# Editing a nanobody against a SelB winged-helix domain

How does a protein grip a surface that is part grease and part charge? This site on the fourth winged-helix domain-containing protein of elongation factor SelB, from an Acidobacteriota bacterium, poses that problem. Hydrophobic F27, L35 and F61 share it with acidic E38 and E59 and the loop backbone at G62.

Target: MPAAAADRMLKLLQRQKVLVRVDVLLFHDEALKRLKAEVAALKTSAGAGARIDVATFKERFGVTRKFAIPLLEYLDRERVTRRMGESRVVL

Starting nanobody: DVQLVESGGGLVQAGGSLRVSCAASGRTSSTKAMGWFRQAPGKEREFVAAIMLLLGNTYYADSVKGRFTISRDSAKNTVYLQMNSLKPEDTAVYYCAASTTRSASRIGRPDFYDYWGQGTQVTVSS

In silico complex, binder last:
Amino acid sequence: MPAAAADRMLKLLQRQKVLVRVDVLLFHDEALKRLKAEVAALKTSAGAGARIDVATFKERFGVTRKFAIPLLEYLDRERVTRRMGESRVVL
Amino acid sequence: DVQLVESGGGLVQAGGSLRVSCAASGRTSSTKAMGWFRQAPGKEREFVAAIMLLLGNTYYADSVKGRFTISRDSAKNTVYLQMNSLKPEDTAVYYCAASTTRSASRIGRPDFYDYWGQGTQVTVSS
Repeated sequence: MPAAAADRMLKLLQRQKVLVRVDVLLFHDEALKRLKAEVAALKTSAGAGARIDVATFKERFGVTRKFAIPLLEYLDRERVTRRMGESRVVL
Repeated sequence: DVQLVESGGGLVQAGGSLRVSCAASGRTSSTKAMGWFRQAPGKEREFVAAIMLLLGNTYYADSVKGRFTISRDSAKNTVYLQMNSLKPEDTAVYYCAASTTRSASRIGRPDFYDYWGQGTQVTVSS
């Protein structure tokens, strides 16, 4: 697929909310929905006050820090987590 | 619970390319990561590549970086390994593996994986 056609397709998918921009990264909407559900499920398994920090997020989801920070900030904006100092509480 | 079937192995000249596939069936919704390992005669099984199925991020052994690409077709529960610039040292049985958990630190360890295919032979002639 030519580069110009690919760029137009990516912009269309973002407008249709099939792809979601997180910082400079693009993710499938369904992948982010599943991520939110898995993080929220930490309360179910660990009980009230479940927490997640950057190191645990990197290990659990198999991502580098470069991707982990924007994703955690996204989870804060989506009210799945709330930042509390050096860690986050699962809401 | 998960069955893994590899295909696409064969004989190829050094410098050539080959694509192997791994089709997953059964309770595939519990699968969180899939990977490829290989074993040459008289050697231990070694990590080749893996993909985390949630976000699609990938991992590679140093010996294959830049030459091999792991990818997936989420619609078909299939993972691919595209092997380019093949060397005789790449000759091995290639095994597909799947895990029901995620771990960045354990992704390269055979004991991280819960399900294994029977393997497909890749032979690279000089």

Every structure and effect on binding here came from computation, not experiment. Numbering runs sequentially along each chain rather than by an antibody scheme. Each round edited the parent, the best design so far.

## Round 1: R102->K

Put simply, R102->K was predicted to make the binder stick less tightly. In CDR3, R102 had formed a salt bridge with target E38 and rested against R60 and F61. The variant could not be placed reliably. Lysine keeps the charge, so arginine's reach and flat guanidinium group probably mattered too.

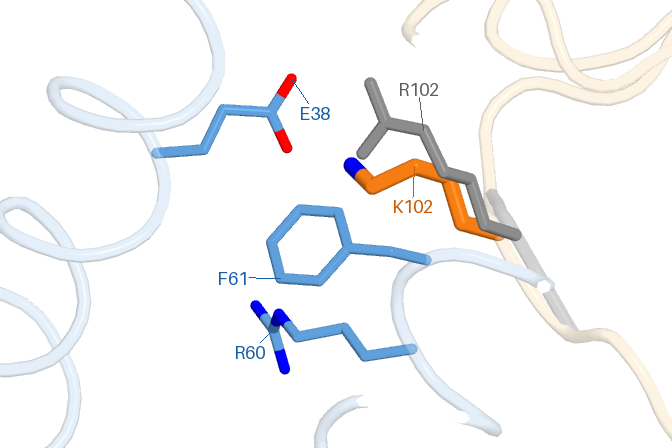
R102->K laid onto the parent's pose near target E38, R60 and F61, with the old side chain gray, the new one orange and target residues blue. In every panel, a dashed line is a polar contact in that particular model; the description keeps to bonds found in a majority of the models.

## Round 2: L54->N

Predicted binding by the L54->N variant trailed the parent's badly. This CDR2 leucine had nestled against target R34, L35 and F61, and without it no dependable pose emerged. A polar amide is likely a poor partner for that largely greasy patch.

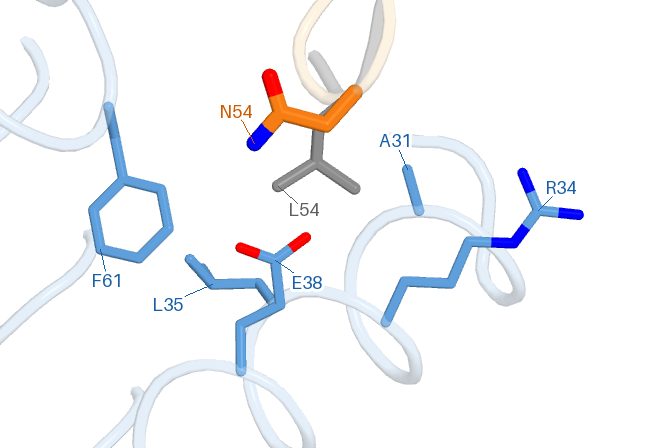
L54->N overlaid on the parent's pose near target R34, L35 and F61.

## Round 3: N57->H

Under N57->H, computed affinity hardly moved, and the parent stayed. Histidine traded a CDR2 hydrogen bond to the target's G62 backbone for packing against that residue. Binder L55 gained contact with target V63, while binder A104 lost G62. The gains and losses may have cancelled.

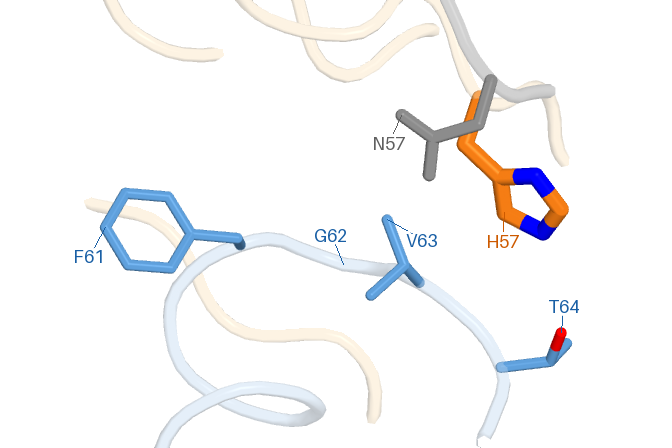
N57->H beside target F61, G62 and V63.

## Round 4: L54->F

Predicted affinity for L54->F was compromised. Leucine's fit against target R34, L35 and F61 gave way to an uncertain pose. Phenylalanine is hydrophobic too, which suggests that this spot also selects for size and shape.

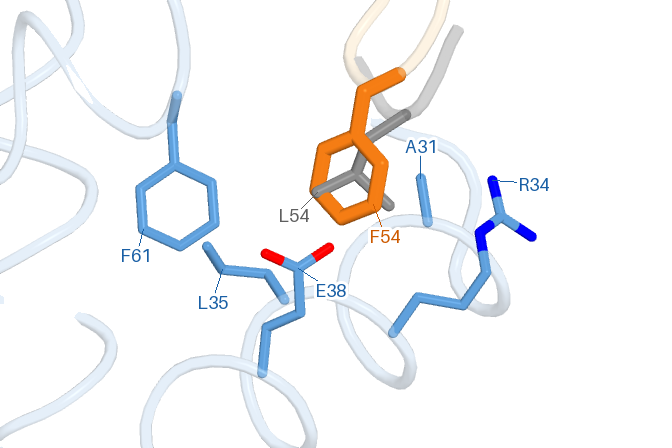
L54->F near target R34, L35 and F61.

## Round 5: S103->L

S103->L loosened the binder's predicted grip. The CDR3 serine had hydrogen-bonded to target E59, which a leucine side chain cannot do. The variant's placement was unreliable, but leaving a carboxylate short of a partner is a plausible cost.

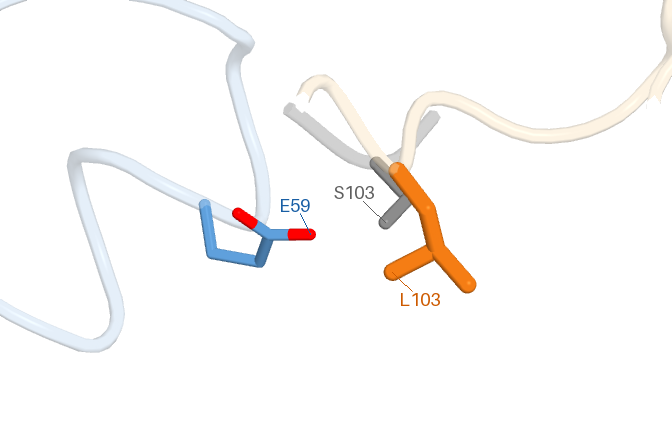
S103->L beside target E59.

## Round 6: Y59->W

Modelled binding by the Y59->W variant surpassed the parent's, and the edit was carried forward. Tryptophan kept this CDR2 position against target G62 but gave up tyrosine's hydrogen bond to its backbone. Binder M52 gained packing with target F61 and binder N57 a hydrogen bond to the F61 backbone, while binder A104 lost touch with G62. Glycine leaves backbone exposed, and the broader ring may have covered it well while settling the neighbours.

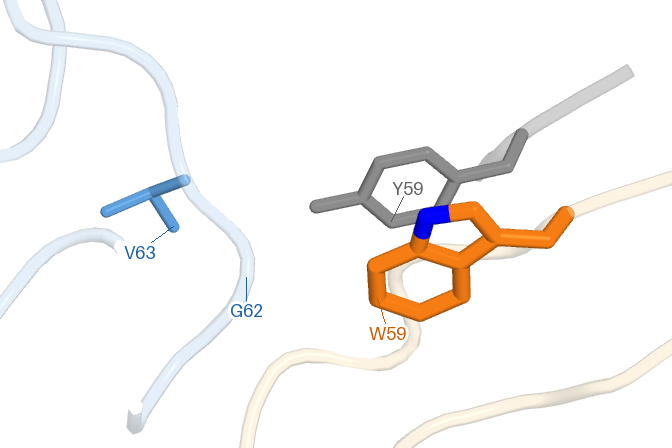
Y59->W beside target G62 and V63.

## Round 7: N57->D + S103->G + A104->G

Under N57->D + S103->G + A104->G, predicted affinity fell steeply, with no trustworthy pose. N57 had bonded to the backbone of target F61 and G62, while S103 and A104 held target E59. Aspartate lacks asparagine's donor group, and two glycines could slacken CDR3, though no edit can be singled out.

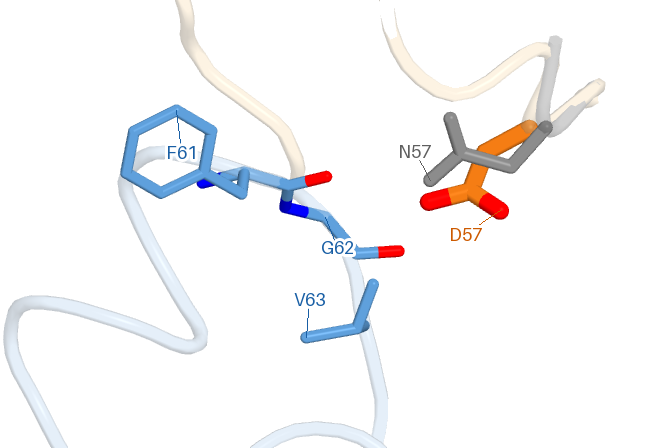
N57->D overlaid on the parent's pose near target F61, G62 and V63.

## Round 8: M52->Y + L54->F + N57->Q

Computed affinity for M52->Y + L54->F + N57->Q was severely compromised. All three CDR2 residues had touched target F61, and the variant found no convincing placement. Enlarging them together may have crowded the site. L54->F had already hurt alone, but the others' shares are unknown.

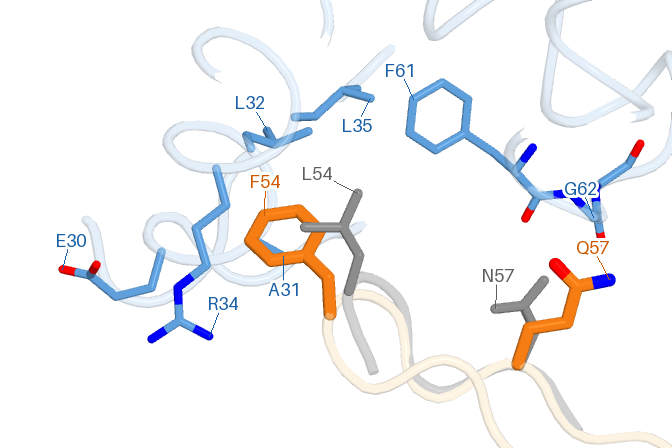
L54->F and N57->Q overlaid on the parent's pose near target R34, L35, F61 and G62.

## Round 9: L55->F

L55->F was predicted to make the binder stick more tightly, and it joined the parent. At this CDR2 position, leucine had reached only target F27, whereas phenylalanine also met A31 and L71. The ring apparently filled out a hydrophobic patch, one residue away from where the same swap had hurt.

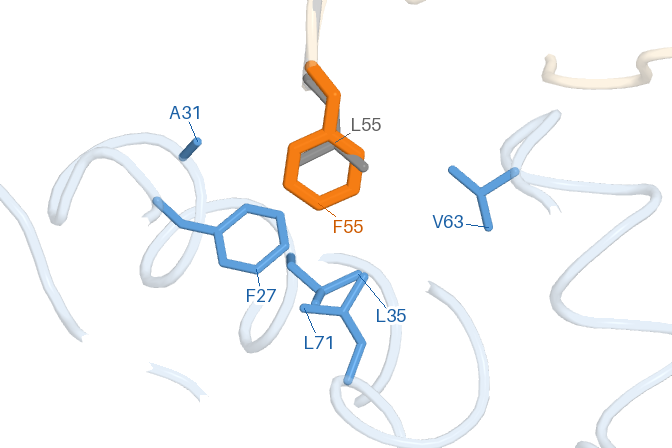
L55->F near target F27, A31 and L71.

## Round 10: A33->S

Predicted binding by the A33->S variant resembled the parent's, so the edit was dropped. Neither side chain at this CDR1 position touched the target consistently. Binder K32 lost a salt bridge to target E38 and binder M52 gained contact with target G62, to little net effect.

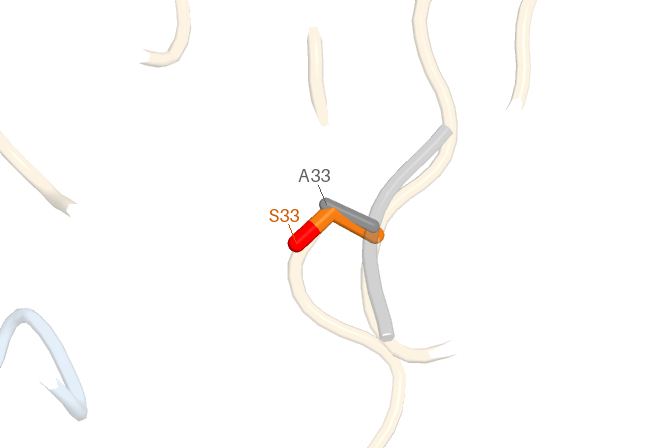
A33->S, with no target residue close enough to draw.

## Round 11: P110->L

Under P110->L, modelled affinity stayed about level, and the parent was kept. Neither proline nor leucine made lasting target contact from this part of CDR3, which probably explains the indifference.

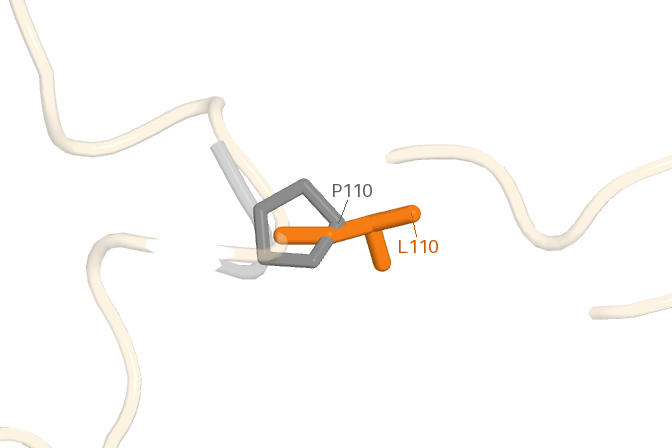
P110->L, with no target residue close enough to draw.

## Round 12: S99->T + T101->R + D111->G

Predicted affinity for S99->T + T101->R + D111->G was improved, and the trio entered the parent. None of these CDR3 positions steadily touched the target before or after, and the only gain was binder M52 against target G62. The contacts leave the result largely unexplained. A shift in loop shape or more positive charge near the target's glutamates might contribute, but no edit was tested alone.

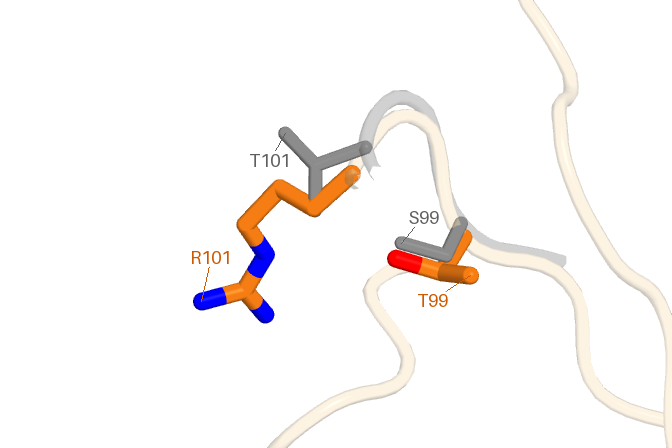
S99->T and T101->R, with no target residue close enough to draw.

## Round 13: M52->F + F55->V + W59->Y

M52->F + F55->V + W59->Y left the binder sticking far less tightly in the prediction, with its pose unresolved. The original residues had covered target F61 and G62 and the patch of F27, A31 and L71. Shrinking binder positions 55 and 59 plausibly surrendered earlier gains, while the effect of M52->F cannot be separated.

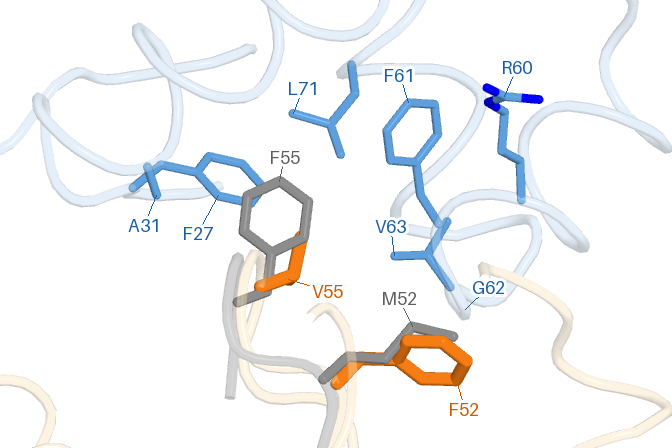
F55->V and M52->F near target F27, A31, F61, G62 and L71.

## Round 14: S105->K

Computed binding by the S105->K variant roughly matched the parent's, which stayed. Lysine lost serine's side-chain hydrogen bond to target E59 but leaned against that residue and kept the backbone bond. Binder A104 added a backbone bond to E59. No salt bridge appeared, so the backbone may matter more than the side chain at this CDR3 position.

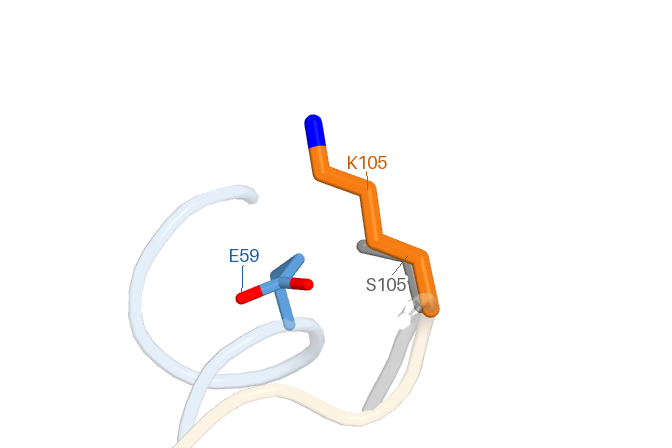
S105->K beside target E59.

## Round 15: L54->T + R102->L + A104->F

Under L54->T + R102->L + A104->F, predicted affinity plunged and no credible pose remained. The edits shrank a hydrophobic anchor, removed the charge facing target E38 and added bulk where the binder's backbone met target E59. Any of these could have contributed.

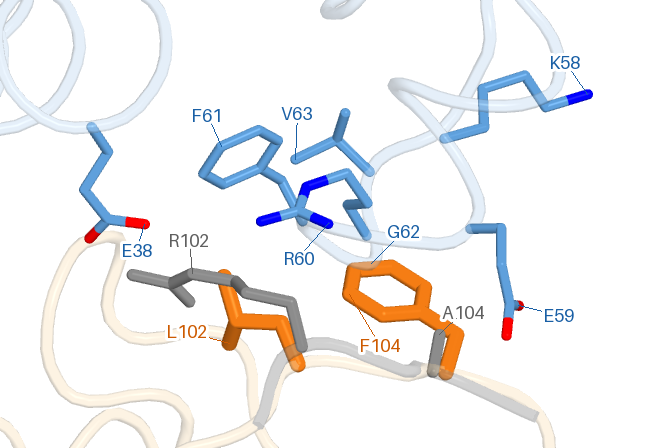
R102->L and A104->F overlaid on the parent's pose near target E38, E59, R60 and F61.

## Round 16: N57->S + R102->M + S105->Q

Modelled affinity for N57->S + R102->M + S105->Q was badly compromised. Methionine still lay against target E38, R60 and F61, but without the salt bridge. Serine bonded to the target's G62 backbone but not F61's, and glutamine held target E59 only backbone to backbone.

Binder M52 also lost target G62, while binder F55 and A104 picked up target V63 and R60, respectively. The lost polar bonds likely outweighed those additions, though the blame cannot be divided.

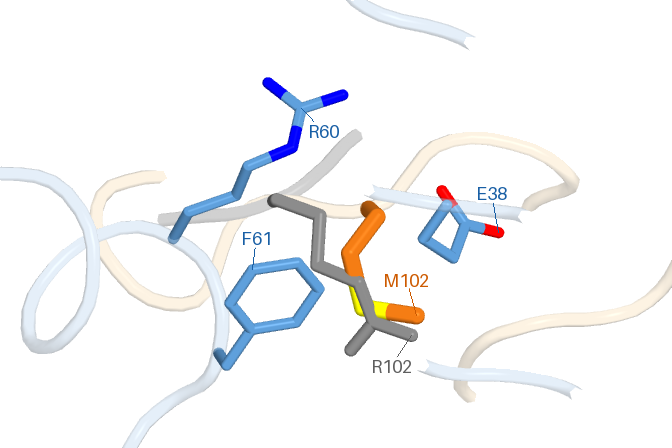
R102->M near target E38, R60 and F61.

## What this target wants

The best design came from round 12 and carried Y59->W + L55->F + S99->T + T101->R + D111->G. Its predicted binding was far better than the starting nanobody's, with a confidently modelled interface.

Final nanobody: DVQLVESGGGLVQAGGSLRVSCAASGRTSSTKAMGWFRQAPGKEREFVAAIMLLFGNTWYADSVKGRFTISRDSAKNTVYLQMNSLKPEDTAVYYCAATTRRSASRIGRPGFYDYWGQGTQVTVSS

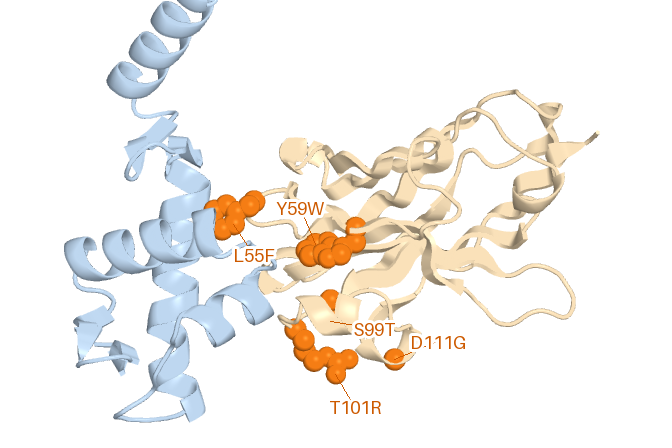
The final complex, with the target pale blue, the binder pale orange and side chains that differ from the start as orange spheres.

In CDR2, the predictions favor hydrophobic side chains sized to each spot: leucine at 54 against target A31, R34, L35 and F61, phenylalanine at 55 against F27, A31 and L71, and tryptophan at 59 over G62. Binder M52 and N57 complete the hold on target F61 and G62, with histidine tolerated at 57 in the starting design.

In CDR3, they favor arginine at 102 facing target E38, which binder K32 also reaches from CDR1. Target E59 is held by the hydroxyl of binder S103 and the backbone of positions 104 and 105, with lysine tolerated at 105.

The predictions argue against a polar or aromatic residue at 54, a greasy one at 103, and replacing R102 even with lysine. Every round that changed several contacting residues at once fared far worse.